Substitution series for a nanobody against a DP-EP family protein

Target, a DP-EP family protein from Oxalobacteraceae (possibly a single domain): MSKLTASTQFLNVLVQVKPGTKPGTQYTVQTAPAIPYVTQPDTVINYQIYDTSGFDIVFTGVTVVPADNDQLSPASVSISGKQLTFTDANTKSITFNIILNFKDKDGVEFSHDPQIQNDPQS

Starting nanobody (VHH, 118 residues): EVQLVESGGGLVQPGGSLTLSCAASGFTFSDYNMAWYRQAPGKKRELVAAILSDGRTTYMDSVKGRFTISRDNAKNSVYLQMNSLRAEDTAVYYCARLGTGEYGQISWGQGTLVTVSS

The site comprises several target strands and their adjoining loops. In the starting design, the binder's third complementarity-determining region (CDR3) pairs its backbone with that of target Tyr27, Val29, Glu109 and Ser111. CDR2 lies over target Val65 and Asn97, CDR1 reaches target Asp113, and framework Arg45 and Lys64 form salt bridges with target Glu109 and Asp68, respectively.

All structures and binding outcomes here are computed predictions, not experimental measurements. Residues are numbered sequentially along each chain, not by an antibody scheme. Substitutions are always in the binder, and each design is made from and compared with the best so far, termed the parent.

Design 1. Changing serine 53 to lysine leaves the nanobody a stronger predicted binder. Neither residue holds a steady target contact at this CDR2 position. In CDR3, Thr100 trades hydrogen bonds with target His112 and the Asp113 backbone for one with the Asp113 side chain, which does not clearly explain the gain. This design becomes the parent.

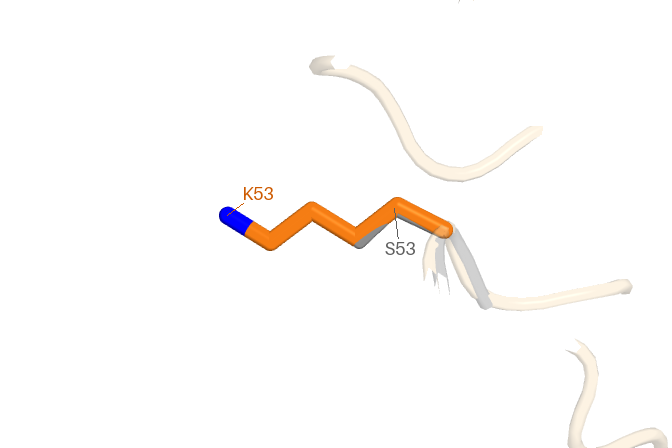
Serine 53 to lysine, with the old side chain gray and the new one orange; target residues, blue in close-ups, are too distant to appear here. Here and below, any dashes link polar atoms that lie close in one sampled model; a bond that most other predictions lack is treated as absent in the text.

Design 2. If tyrosine 103 is changed to glutamine, the binder is expected to bind about equally well. The CDR3 tyrosine rests against target Lys22 and Thr25, whereas the glutamine only grazes target Asp113. The binder also docks differently, so the tie is hard to interpret locally. The parent is retained.

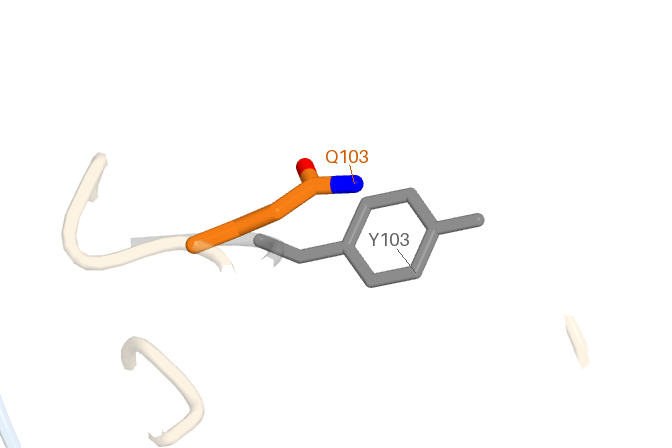
Tyrosine 103 to glutamine, with the parent superposed on the new pose and no target residue near enough to draw.

Design 3. Against the parent, the combination of leucine 52 to isoleucine, glycine 101 to serine and isoleucine 106 to threonine likely loses heavily on predicted binding. No reliable complex emerges. In the parent, Leu52 contacts target Val65 and Asn97, the Gly101 backbone bonds to target Val29 and His112, and Ile106 lies along target Glu109 to Ser111. Altered branching, a crowded glycine site or lost hydrophobic surface could each be responsible. None of the substitutions is kept.

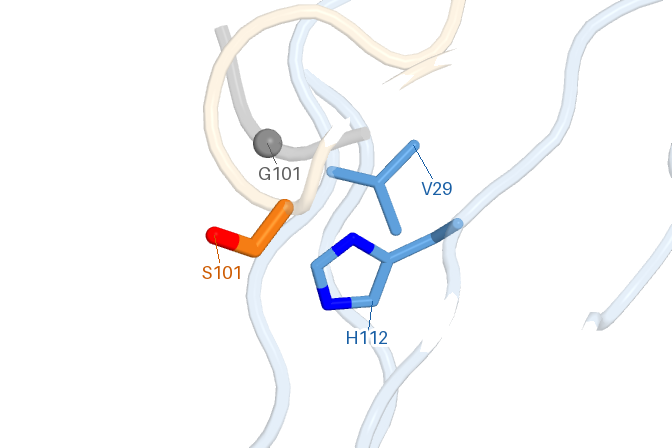
Glycine 101 to serine, superposed on the parent's pose, with target Val29 and His112.

Design 4. In the glycine 99 to leucine variant, the modelled interaction is greatly weakened. The Gly99 backbone in CDR3 hydrogen-bonds to target Ser111, and the variant cannot be placed with confidence. This close approach probably leaves no room for a bulky side chain, or needs a backbone conformation that favors glycine. Gly99 stays.

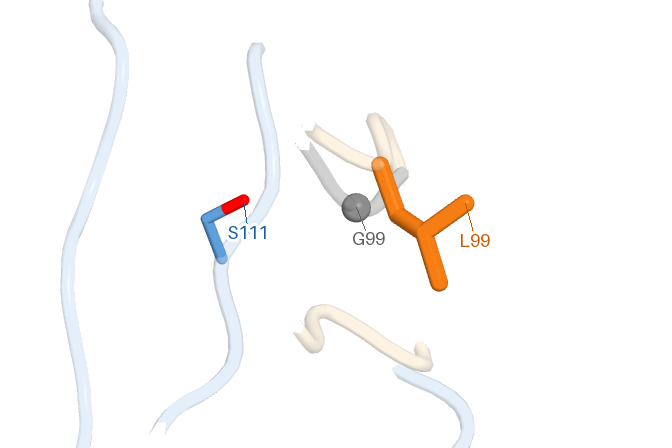
Glycine 99 to leucine, superposed on the parent's pose, with target Ser111.

Design 5. Should leucine 52 be changed to phenylalanine, arginine 56 to glutamine and threonine 58 to valine, recognition is predicted to deteriorate sharply. All three original CDR2 residues touch target Val65, and Arg56 also hydrogen-bonds to target Asn97 and the Thr95 backbone. The variant has no dependable binding mode. A disrupted fit around Val65 is plausible, but no single substitution can be blamed. The parent stands.

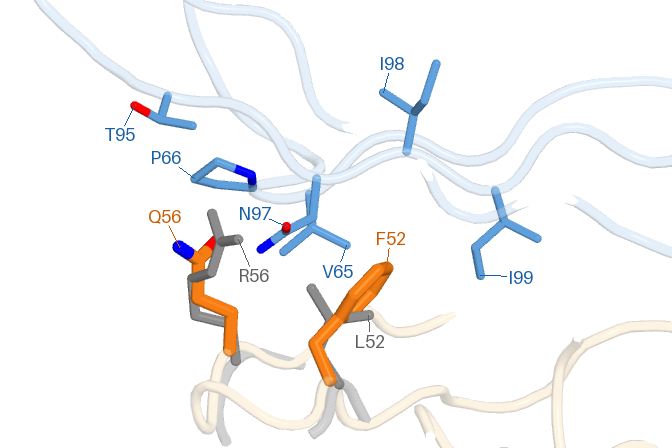
Leucine 52 to phenylalanine and arginine 56 to glutamine, near target Val65, Pro66, Thr95 and Asn97.

Design 6. All told, the glycine 104 to alanine variant is predicted to bind more strongly. This CDR3 residue keeps its backbone hydrogen bonds with target Tyr27 and Ser111, while the added methyl group meets target Phe110, probably filling a small hydrophobic space. Elsewhere, binder Thr100 returns to its starting hydrogen bonds and Thr58 loses contact with target Thr63. This design becomes the parent.

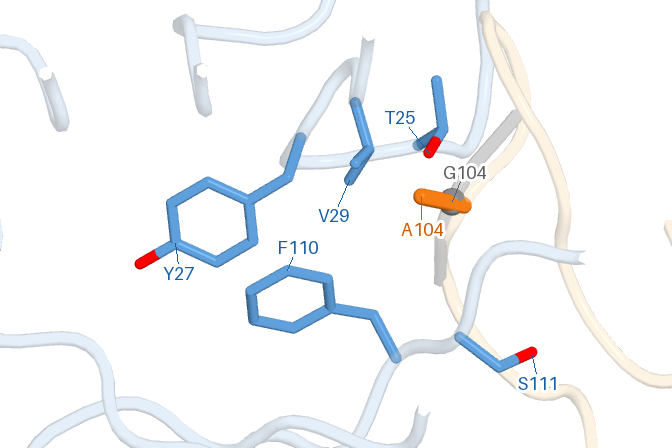
Glycine 104 to alanine among target Thr25, Tyr27, Val29, Phe110 and Ser111.

Design 7. Changing tyrosine 32 to phenylalanine, arginine 56 to methionine and tyrosine 103 to arginine leaves the nanobody a stronger predicted binder. Position 32 in CDR1 has no persistent contact before or after. Met56 gives up the arginine's hydrogen bonds and lies against target Val65 and Pro66, a nonpolar patch that suits its flexible hydrophobic chain. Arg103 still touches target Lys22, despite their like charges. Binder Lys53 gains a salt bridge with target Asp113, and Thr100 switches back to that same side chain. The benefit cannot be assigned to one substitution, and all three pass into the new parent.

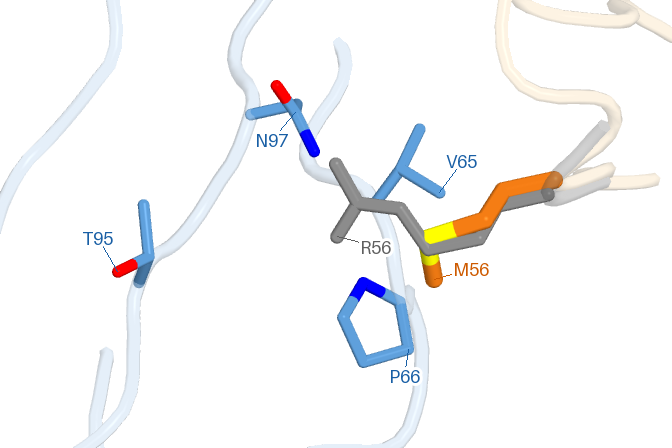
Arginine 56 to methionine, with target Val65, Pro66, Thr95 and Asn97.

Design 8. If asparagine 33 is changed to phenylalanine, the binder is expected to bind worse. The CDR1 asparagine hydrogen-bonds to target Asp113. The ring instead contacts target Asn97, Ile99 and Asp113, and the salt bridge from binder Lys53 disappears. Added packing apparently fails to compensate for depriving a carboxylate of polar partners. Asn33 is retained.

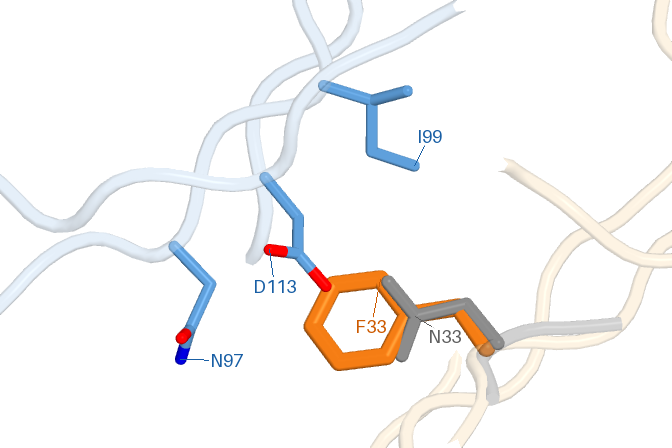
Asparagine 33 to phenylalanine, with target Asn97, Ile99 and Asp113.

Design 9. Against the parent, the combination of methionine 56 to tryptophan, glutamate 102 to tryptophan and isoleucine 106 to tyrosine likely loses by a wide margin on predicted binding. The binder adopts another pose, without the Glu102 salt bridge to target Lys22 or the Ile106 backbone pairing with target Glu109. Trp56 now meets target Thr21, Trp102 meets target Tyr50 and Lys82, and Tyr106 meets target Phe55, Asp56 and Lys105. The original interface may be unable to accommodate so much aromatic bulk. The parent is unchanged.

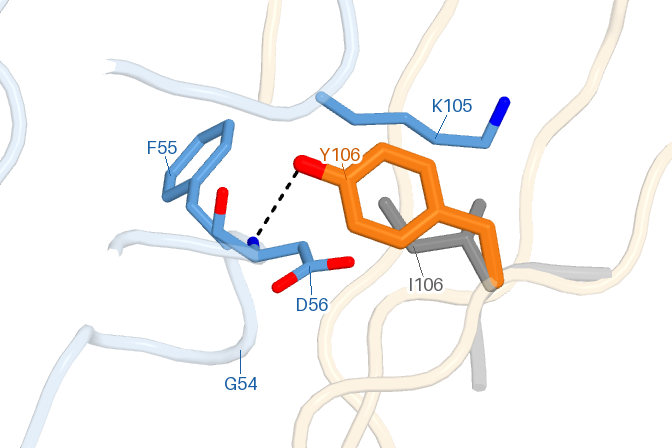
Isoleucine 106 to tyrosine, with the parent superposed on the new pose, beside target Gly54, Phe55, Asp56 and Lys105.

Design 10. In the variant combining lysine 53 to arginine, aspartate 54 to glycine and alanine 104 to glutamate, the modelled interaction is greatly weakened. Its placement is uncertain. In the parent, Lys53 pairs with target Asp113, Asp54 only brushes target Asn97, and Ala104 nestles among target Tyr27, Val29 and Phe110. A carboxylate in that hydrophobic space is a likely cause, although it is not tested alone. The parent is kept.

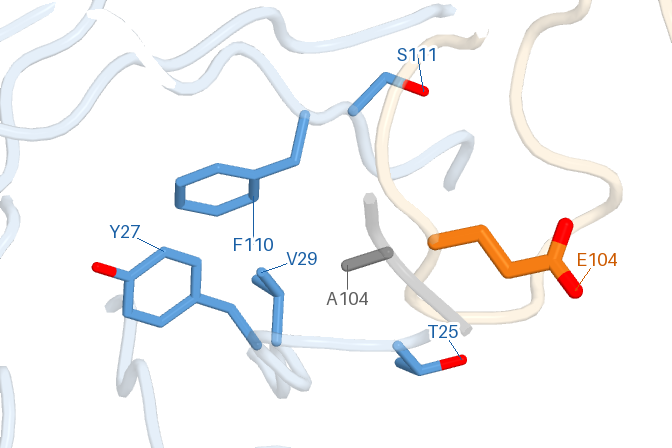
Alanine 104 to glutamate among target Thr25, Tyr27, Val29, Phe110 and Ser111.

Design 11. Should leucine 98 be changed to isoleucine, recognition is predicted to deteriorate. Both isomers contact target Ile99, but binder Gln105 no longer reaches target Val108. Branching nearer the backbone may shift the way CDR3 sits, even though hydrophobicity is conserved. Leu98 stays.

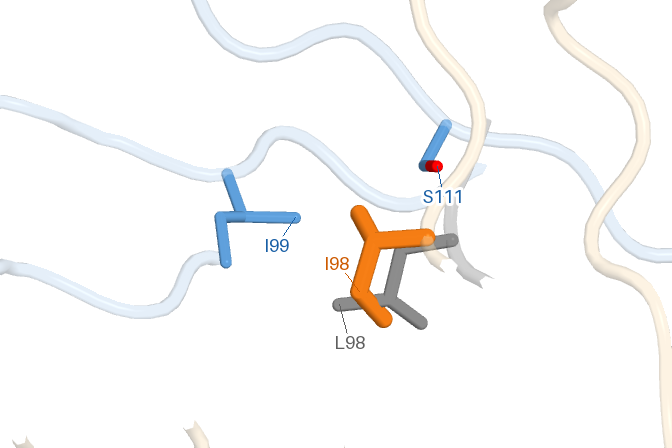
Leucine 98 to isoleucine, with target Ile99 and Ser111.

Design 12. All told, the arginine 103 to lysine variant is predicted to bind much as the parent does. The side chain moves from target Lys22 to Thr25. Separating the positive charges brings no evident benefit, suggesting that their proximity costs little. The parent keeps Arg103.

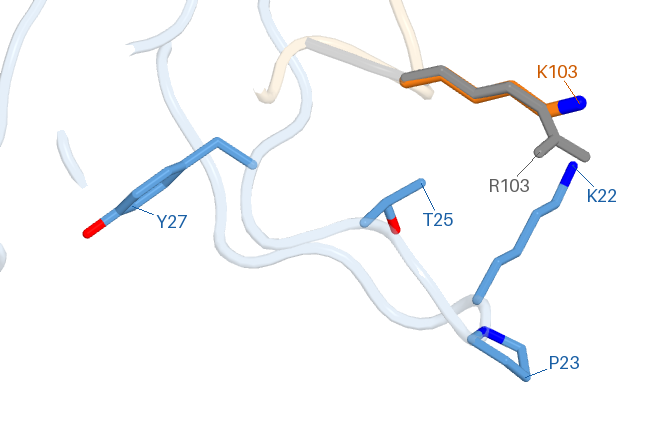
Arginine 103 to lysine, with target Lys22, Pro23, Thr25 and Tyr27.

Design 13. Changing arginine 103 back to tyrosine leaves the nanobody an about equally good predicted binder. Tyrosine contacts target Lys22 without the like charge. Position 103 thus appears tolerant, and the gain in design 7 more probably comes from position 32, position 56 or both. The parent is retained.

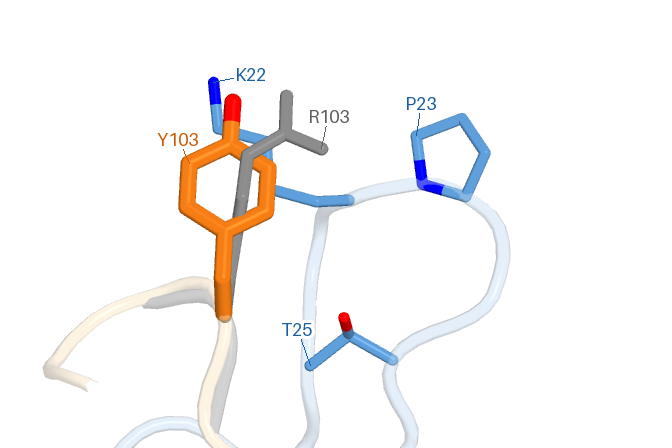
Arginine 103 to tyrosine, with target Lys22, Pro23 and Thr25.

Design 14. Against the parent, the combination of glutamate 102 to glutamine, alanine 104 to glutamine and isoleucine 106 to asparagine likely loses heavily on predicted binding. No trustworthy pose is obtained. The substitutions remove the charge paired with target Lys22, put a long polar chain where a methyl group meets target Phe110, and replace a hydrophobic residue along target Glu109 to Ser111. Their effects cannot be separated, and none is carried forward.

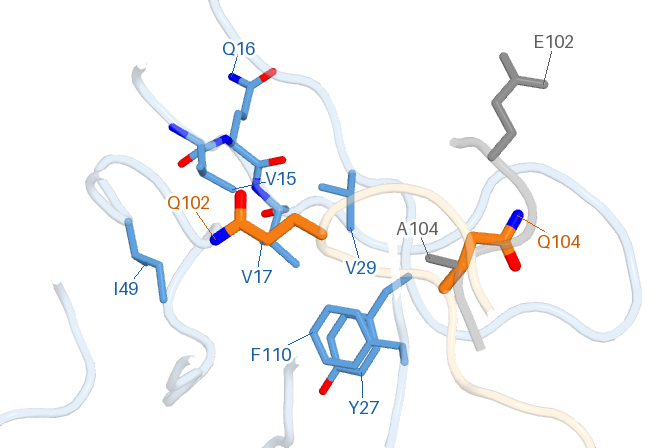
Glutamate 102 to glutamine and alanine 104 to glutamine, superposed on the parent's pose, with target residues including Tyr27, Val29 and Phe110.

Design 15. In the glutamate 102 to aspartate variant, the modelled interaction is essentially preserved. The shorter acid loses contact with target Thr28 but maintains the salt bridge to target Lys22. Side-chain length seems to matter little here while that pairing survives. The parent keeps Glu102.

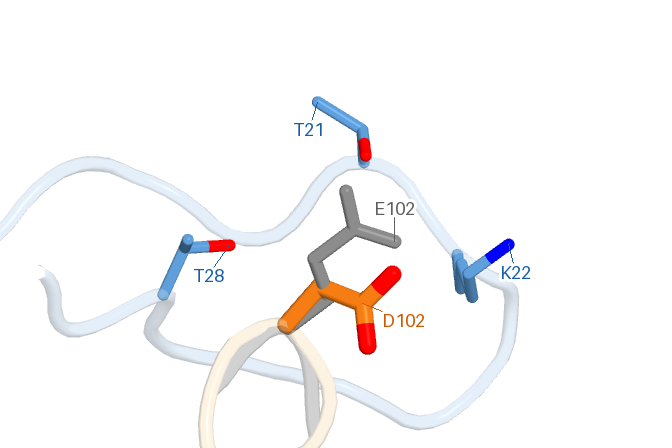
Glutamate 102 to aspartate, with target Thr21, Lys22 and Thr28.

Design 16. Should glutamine 105 be changed to isoleucine, recognition is predicted to deteriorate severely. Gln105 leans on target Val108, and the variant yields no well-defined complex. That contact alone does not explain so large a loss. Because binder residues 104 and 106 both pair with the target backbone, a β-branched residue between them may disturb their alignment. Gln105 stays.

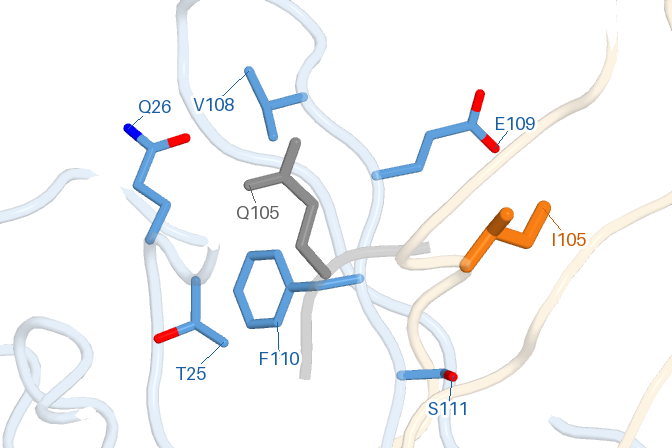
Glutamine 105 to isoleucine, superposed on the parent's pose, with target Thr25, Gln26 and Val108 to Ser111.

Design 17. Changing leucine 98 to threonine, glycine 99 to histidine and isoleucine 106 to methionine leaves the nanobody a far weaker predicted binder. The original residues engage target Ile99 and Glu109 to Ser111, and the variant cannot be positioned reliably. By analogy with design 4, bulk at binder position 99 could suffice, although the other substitutions may contribute. The parent stands.

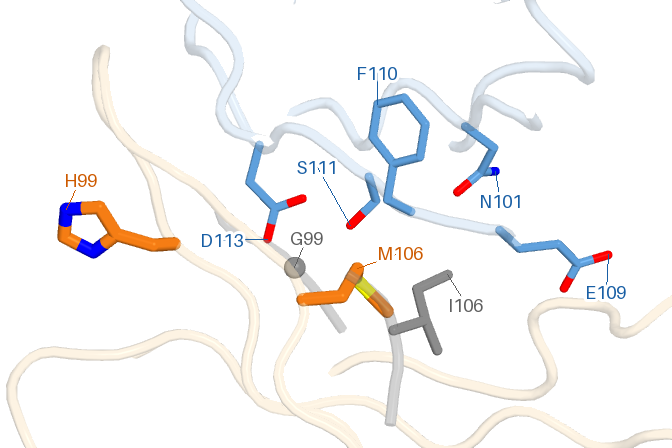
Isoleucine 106 to methionine and glycine 99 to histidine, with target Asn101, Glu109, Phe110, Ser111 and Asp113.

The best design overall is design 7, which carries Phe32, Lys53, Met56, Arg103 and Ala104 and is predicted to bind far better than the starting nanobody.

Final sequence: EVQLVESGGGLVQPGGSLTLSCAASGFTFSDFNMAWYRQAPGKKRELVAAILKDGMTTYMDSVKGRFTISRDNAKNSVYLQMNSLRAEDTAVYYCARLGTGERAQISWGQGTLVTVSS

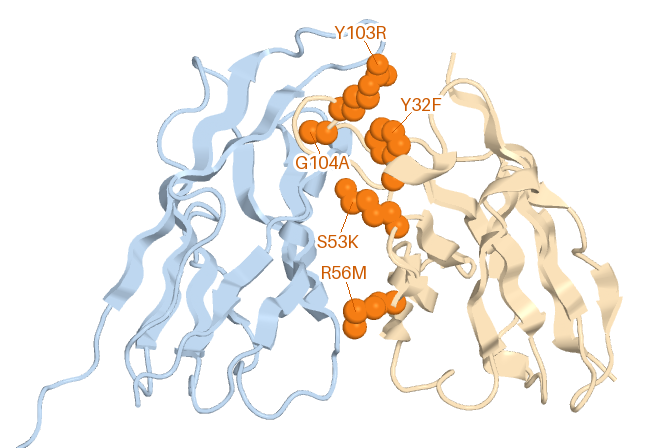
The final complex, with the target pale blue, the binder pale orange and side chains that differ from the start as orange spheres.

Against this target, the predictions favor a CDR3 that approaches closely enough to hydrogen-bond through its backbone at positions 99, 101, 104 and 106. Glycine suits position 99, and alanine outperforms glycine at 104, facing target Tyr27, Val29 and Phe110. Binder Leu98 and Gln105 are each preferred to isoleucine. Gly101 and Ile106 also appear worth keeping, although they are changed only in combinations. Either acid serves at 102, opposite target Lys22, while 103 accepts varied side chains.

Outside CDR3, the favored design covers target Val65 with Leu52, Met56 and Thr58, offers target Asp113 the polar partners Asn33 and Lys53, and retains the framework salt bridges. The predictions argue against bulk at binder position 99, β-branching at 98 or 105 and an aromatic ring at 33, and, on the evidence of combined substitutions only, against long polar side chains at 104.